Reshaping a nanobody against a Bacteroidota RNA-binding protein

An arginine, hydrogen-bonded to the backbone of the starting nanobody's CDR3 loop, stood out on the target, an RNA-binding protein from Bacteroidota (possibly a single domain of it). Every structure and binding effect described here was computed, and none was measured in a laboratory.

Target sequence: MKSKIRKFEPQSVSKVLDEIIQSKALNNGITNARINELWFKLMGNNIFNYTEKISLKGKTLFVSLNNAALREELNYGKERIKKMINDQLGKETIGKVVLC

Starting nanobody: QVQLVESGGGLVQAGGSLRLSCAASGFTLRYSIVHWYRQAPGKEREWVAAISPSGALTHYADSVKGRFTISRDNAKNTVYLQMNSLKPEDTAVYYCNVINLFESDPDYDYWGQGTQVTVSA

Here is the predicted structure of the unmutated complex.
Amino acid sequence: MKSKIRKFEPQSVSKVLDEIIQSKALNNGITNARINELWFKLMGNNIFNYTEKISLKGKTLFVSLNNAALREELNYGKERIKKMINDQLGKETIGKVVLC
Amino acid sequence: QVQLVESGGGLVQAGGSLRLSCAASGFTLRYSIVHWYRQAPGKEREWVAAISPSGALTHYADSVKGRFTISRDNAKNTVYLQMNSLKPEDTAVYYCNVINLFESDPDYDYWGQGTQVTVSA
């Protein structure tokens, strides 16, 4: 018997290109697209059909959910969600998660 | 010791039913989103169903909607997949995947070893 435990992994990329992109693209479209991808991995490919939009403003990640029950179910996990995404980005990009 | 164990697979004729179980030990499922995936030989792993921590929200792939039902019993720390009207195309190894939102646990992404389901024509 074996059990698989894993954390979210960053994409495999050229380290030089990554450094250039991250330094020039902070808080822009590339960062937002990366976070959107990570949200899907955490929540299972947006299969609940309840995520309307995701936006990062400053260090606050806003996730708009169109289902109040899901908001409540996830609300106690906001710090874990923050940690999961930051771990995959390799730095503390997100300081706070707001489910709205 | 953290474990996630699927069971309930087997050989069944088309049109039959099976109930899969995914039981956790060493951590609680009550704060987890749980998914079922399946993988047929030579194919990529395919998402099948999902259930929210409370069990109030469920979602299914189009290929299984109306035939499969995901449910959970948090008191037994177990998630179930009831599979009805089985078809040969449902033949695969079925895996449960747990995304654990409980802040105190050291890890948040767990996979079981899988259970084989074989549907004969």

Numbering runs sequentially along each chain, without an antibody scheme. That arginine, Arg80, belonged to a mostly helical site that also offered Glu73 and hydrophobic residues such as Ile47, Leu70 and Leu74. Substitutions were always in the binder, and the residues they touched were the target's. Each variant was built on, and compared with, the best design so far, called the incumbent.

Variant 1. H59N replaced a CDR2 histidine hydrogen-bonded to the backbone of Ile47, and F102K a CDR3 phenylalanine whose backbone bonded to Arg80. With both applied, binding was predicted to go up, and this variant became the incumbent. Asn59 kept the bond and also packed against Ile47, while Lys102 only grazed Tyr76 and Arg80. The closer fit at 59 may have helped, though neither substitution was tested alone.

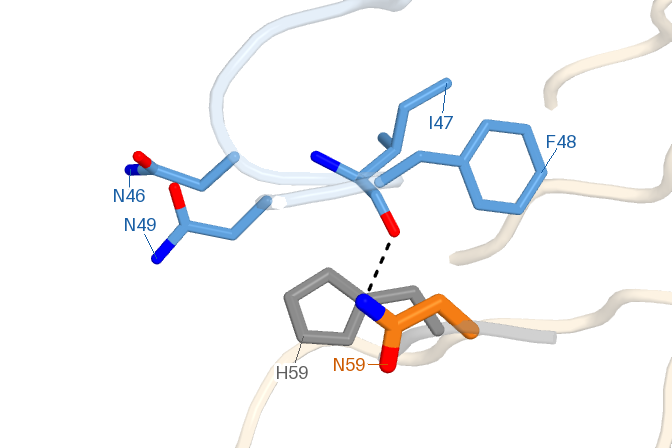
H59N near Asn46, Ile47 and Phe48, with the old side chain gray, the new one orange and target residues blue. The close-ups each come from a single predicted structure, whose polar contacts are dashed; the text follows the consensus of the predictions, so the two can differ.

Variant 2. G55T, L57G and D109S altered a leucine resting on Ala69 and Leu70 and two residues without steady contacts. The changes seemed to hurt predicted binding badly, and no reliable pose emerged. Glycine has no side chain to cover that hydrophobic patch, a plausible cause.

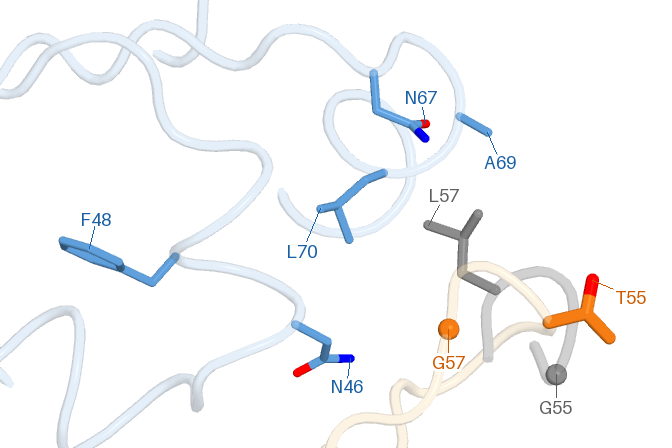
L57G and G55T near Phe48, Ala69 and Leu70.

Variant 3. I33V and H35V shortened CDR1 residues: Ile33 had brushed Met43, Phe48 and Leu74, and His35 had packed on Ile47. Y108F removed the hydroxyl from a CDR3 ring lying on Arg80 and Met84. The predicted outcome was a large loss of affinity, with no dependable placement. Two smaller side chains may have left the interface underfilled.

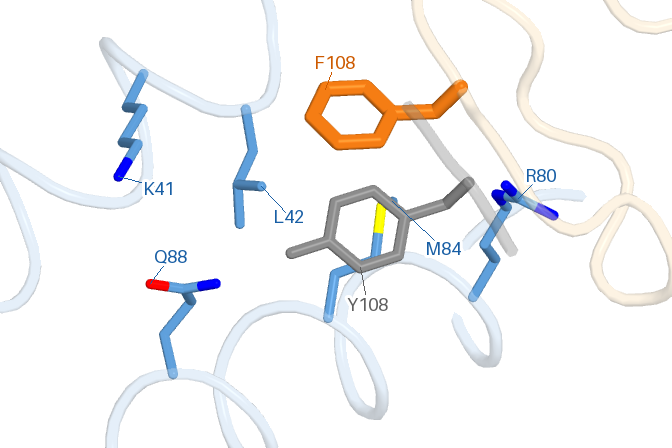
Y108F near Leu42, Arg80 and Met84.

Variant 4. G55N added a side chain where there was no steady contact, and Y108L replaced the ring against Arg80 and Met84. With these applied, modelled binding fell steeply and the pose became uncertain. Leucine may have lacked the flat face that suits an arginine, or the CDR2 turn may have needed glycine's flexibility.

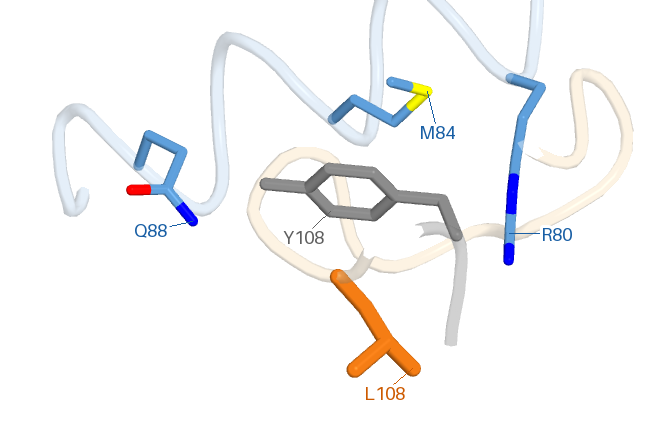
Y108L, laid onto the incumbent's pose, near Arg80, Met84 and Gln88.

Variant 5. A50H enlarged a CDR2 alanine touching Ile47, and S54D replaced a serine that hydrogen-bonded to Glu73 through both backbone and side chain. The pair appeared to harm predicted binding severely, leaving no convincing complex. Aspartate would put a negative charge beside Glu73 and remove a hydrogen-bond donor, a likely penalty.

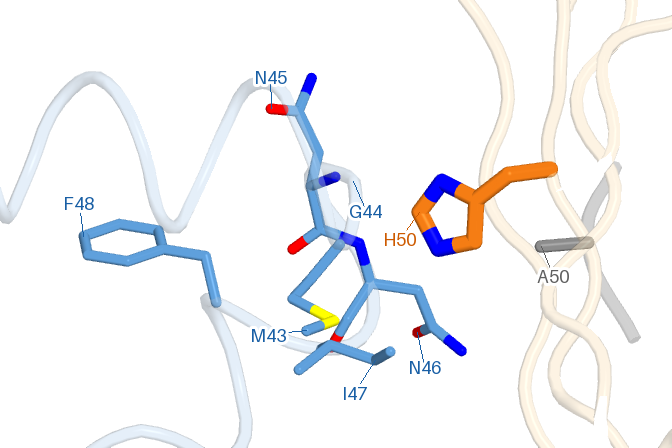
A50H near Met43, Asn46, Ile47 and Phe48.

Variant 6. S52N changed another partner of Glu73, L57Y the leucine on Ala69 and Leu70, and D107S a residue whose backbone bonded to Arg80. The computed result was a loss of affinity. Yet Asn52 and Ser107 kept those bonds, and Tyr57 packed on Tyr50, Asn67 and Leu70 while bonding to Asn46 and Asn67. Binder Tyr108 also reached Lys83 and Asp87. These added contacts did not explain the decline.

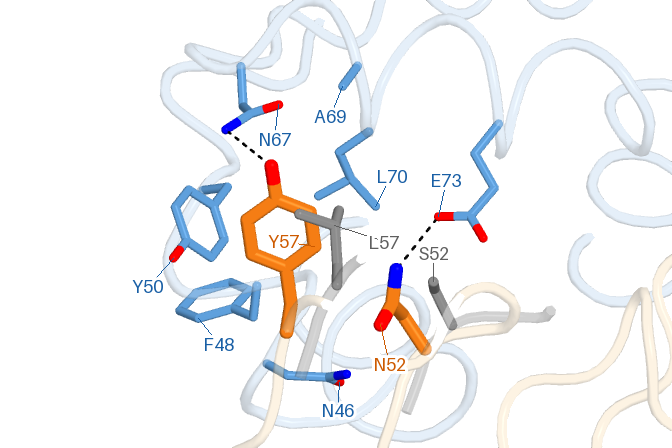
L57Y and S52N near Tyr50, Asn67, Leu70 and Glu73.

Variant 7. I33F enlarged the isoleucine that skimmed Met43, Phe48 and Leu74. In CDR3, I99M replaced a residue packed on Leu42, and E103L one whose backbone bonded to Arg80. With all three applied, binding was expected to rise, making this the incumbent. Phe33 packed against Phe48, Leu70 and Leu74, and Met99 against Met43. Leu103 kept the backbone bond and lay along Glu79, Arg80 and Lys83. Fuller hydrophobic packing probably contributed, as might removing a negative charge near Glu79.

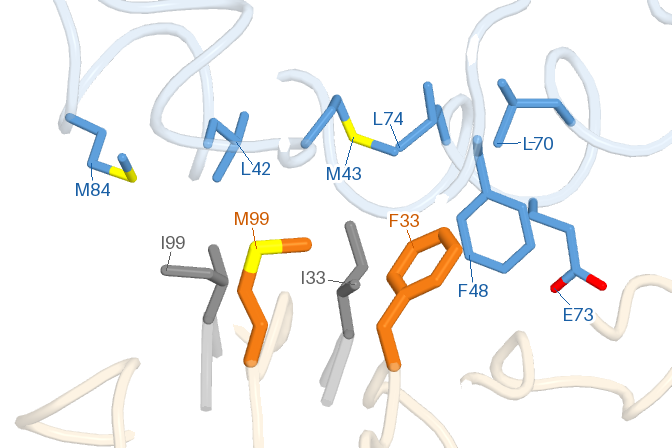
I33F and I99M near Met43, Phe48, Leu70 and Leu74.

Variant 8. P53S, L57F and N59Y altered CDR2, where proline packed on Glu73, leucine on Phe48, Ala69 and Leu70, and asparagine bonded to the Ile47 backbone. The changes seemed to damage predicted binding greatly, and no trustworthy pose was found. Two new rings may have crowded a loop also loosened by losing its proline.

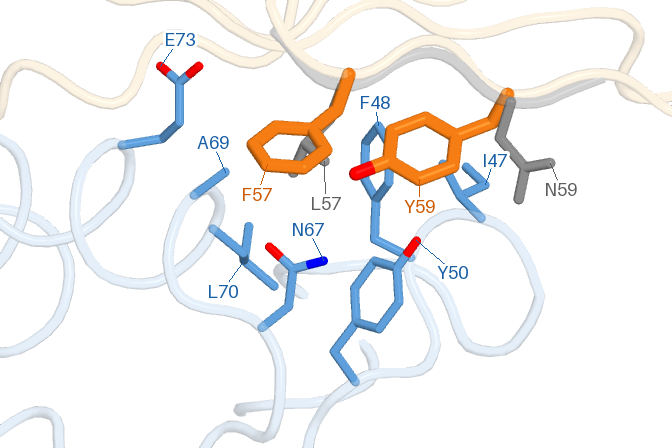
L57F and N59Y, laid onto the incumbent's pose, near Ile47, Phe48 and Leu70.

Variant 9. F33I and M99I restored the original residues in place of the ring on Phe48, Leu70 and Leu74 and the methionine on Met43. G55S changed a glycine that grazed Glu73. The prediction was a loss of affinity. Ile33 packed only on Met43, Ile99 met Leu42 and Met84, and Ser55 made no steady contact. Packing elsewhere on Ile47, Phe48 and Glu73 disappeared. This supported Phe33 and Met99 as a pair, although Ser55 could have contributed to the drop.

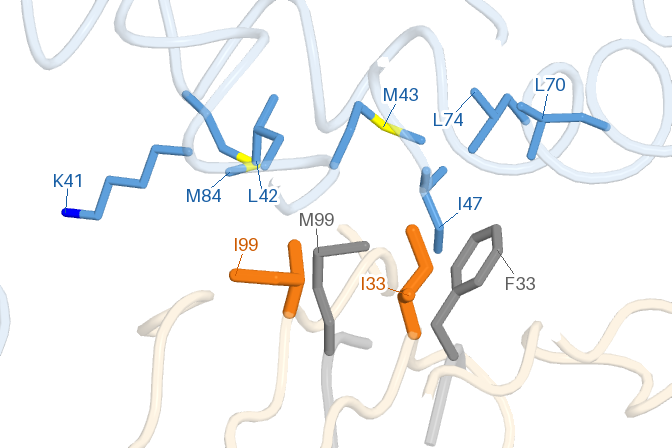
F33I and M99I near Leu42, Met43, Leu74 and Met84.

Variant 10. Y31I replaced the CDR1 ring on Tyr76, P53R the proline on Glu73, and L103R the leucine along Glu79, Arg80 and Lys83. With these applied, predicted binding dropped sharply, and the nanobody could not be placed reliably. Arg103 may have been repelled by Arg80 and Lys83, though lost packing at 31 or 53 was also possible.

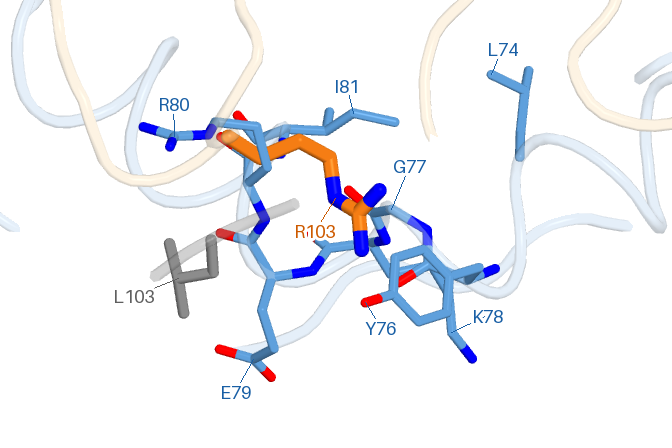
L103R, laid onto the incumbent's pose, near Tyr76, Glu79 and Arg80.

Variant 11. F33T and L57S replaced residues that both packed on Phe48 and Leu70, while A56S changed one that brushed Glu73. The set appeared to hurt modelled binding heavily, with no credible pose. Small polar side chains were probably poor cover for this hydrophobic surface.

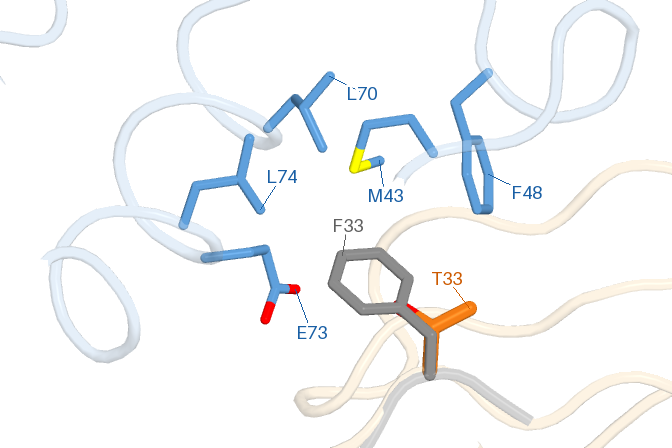
F33T, laid onto the incumbent's pose, near Phe48, Leu70 and Leu74.

Variant 12. H35L replaced the histidine against Ile47, and K102D reversed the charge of a residue whose backbone now bonded to Arg80. The predicted outcome was weaker affinity. Asp102 kept that bond, but Leu35 scarcely reached Ile47 and binder Leu103 lost Lys83. Looser packing may have been responsible.

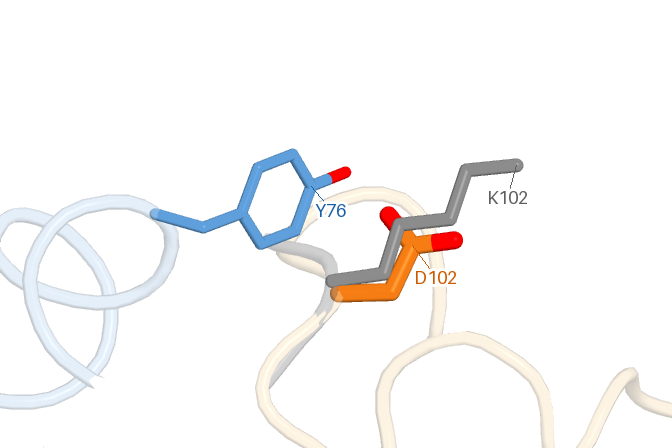
K102D near Tyr76.

Variant 13. Y31W enlarged the ring on Tyr76, and F33Y added a hydroxyl to the ring against Phe48, Leu70 and Leu74. With both applied, computed binding went far down and no pose was dependable. Burying a hydroxyl among hydrophobic residues may have been costly, as may tryptophan's bulk.

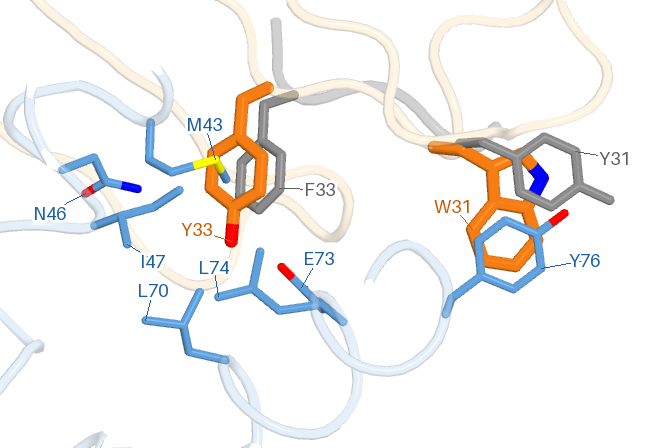
F33Y and Y31W near Leu70, Leu74 and Tyr76.

Variant 14. F33Y altered the same ring, this time with S54H at the serine bonded to Glu73 and K102V at the lysine whose backbone held Arg80. The combination seemed to hurt predicted binding greatly, without a reliable pose. Tyr33, shared with the previous variant, was a suspect, but histidine could also have disrupted the fit around Glu73.

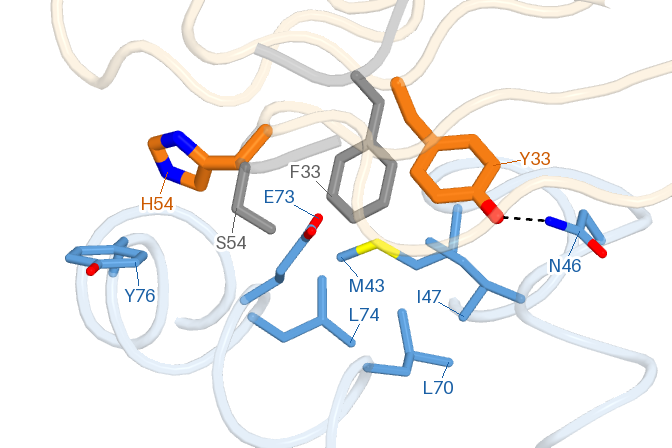
F33Y and S54H near Leu70, Glu73 and Leu74.

Variant 15. A50E replaced the alanine on Ile47 and Phe48, N59H restored histidine where asparagine bonded to the Ile47 backbone, and N100S shortened a residue that grazed Arg80. The predicted outcome was a gain of affinity, and this became the incumbent. Glu50 hydrogen-bonded to Asn46, while His59 packed on Asn46 and Tyr50 and bonded to the latter. Ser100 stayed marginal. Binder Phe33 traded Phe48 for Ile47, His35 and Trp47 left Ile47, and Tyr108 engaged Lys83. The new polar network probably helped, suggesting that the preferred residue at 59 depended on its neighbours.

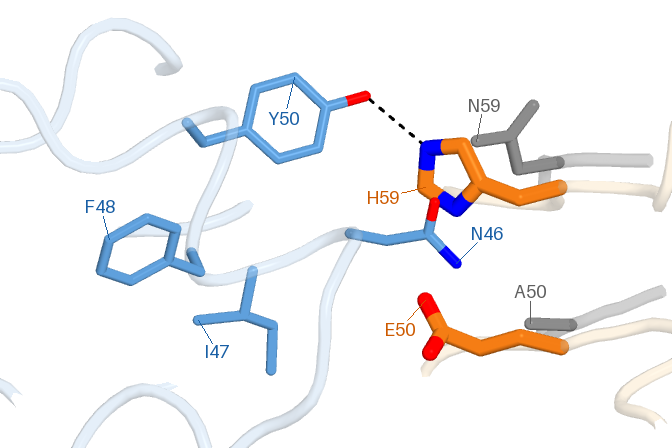
N59H and A50E near Asn46, Ile47 and Tyr50.

Variant 16. S100D and S104P replaced CDR3 serines that only skimmed Arg80. With these applied, binding was predicted to fall steeply. The new residues remained marginal, but binder Lys102 lost its backbone bond to Arg80, and CDR2 lost packing on Glu73 and Ala69. Proline's rigidity or the added charge may have reshaped the loop.

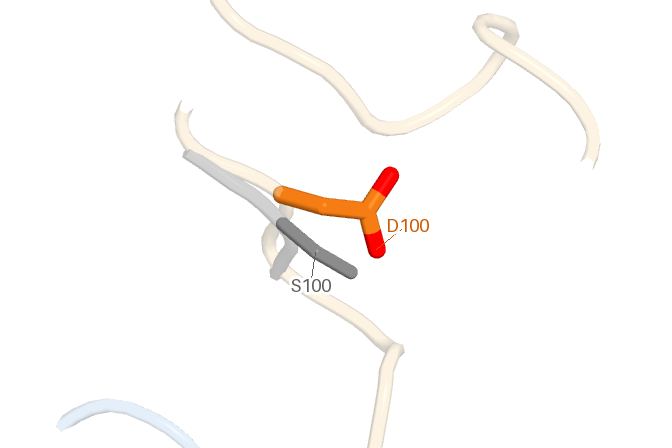
S100D, with no target residue close enough to be drawn.

The best design was variant 15, carrying I33F, A50E, I99M, N100S, F102K and E103L. Its predicted binding was far better than that of the starting nanobody, with moderate confidence in the modelled interface.

Final nanobody: QVQLVESGGGLVQAGGSLRLSCAASGFTLRYSFVHWYRQAPGKEREWVAEISPSGALTHYADSVKGRFTISRDNAKNTVYLQMNSLKPEDTAVYYCNVMSLKLSDPDYDYWGQGTQVTVSA

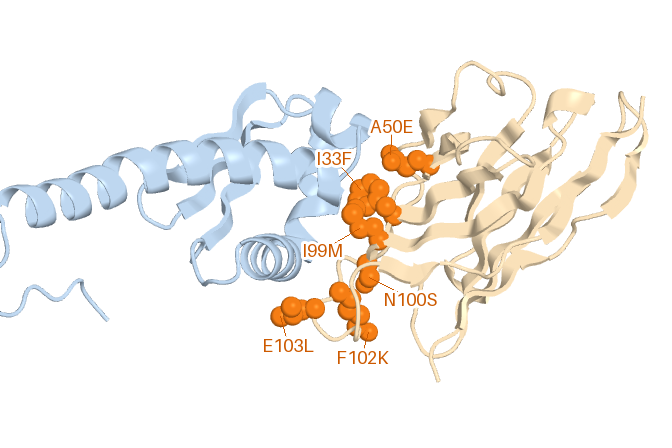
The final complex, with the target pale blue, the binder pale orange and side chains that differ from the start as orange spheres.

Although no substitution was tested alone, the predictions favored hydrophobic cover of the target's Ile47, Leu70, Leu74, Met43 and Met84, supplied by binder Phe33, Leu57 and Met99. They favored small hydroxyl donors at binder positions 52 and 54 for Glu73, and polar partners, Glu50 and His59, for the target's Asn46 and Tyr50. Arg80 was held by the CDR3 backbone at 102, 103 and 105, flanked by Leu103 and the ring of Tyr108, while binder Tyr31 covered Tyr76.

The predictions disfavored variants with small or polar residues at 33, replacements for Leu57, Gly55 or Tyr108, like charges beside Glu73 or Arg80, or aspartate at 100 paired with proline at 104, even though those last two positions made little direct contact.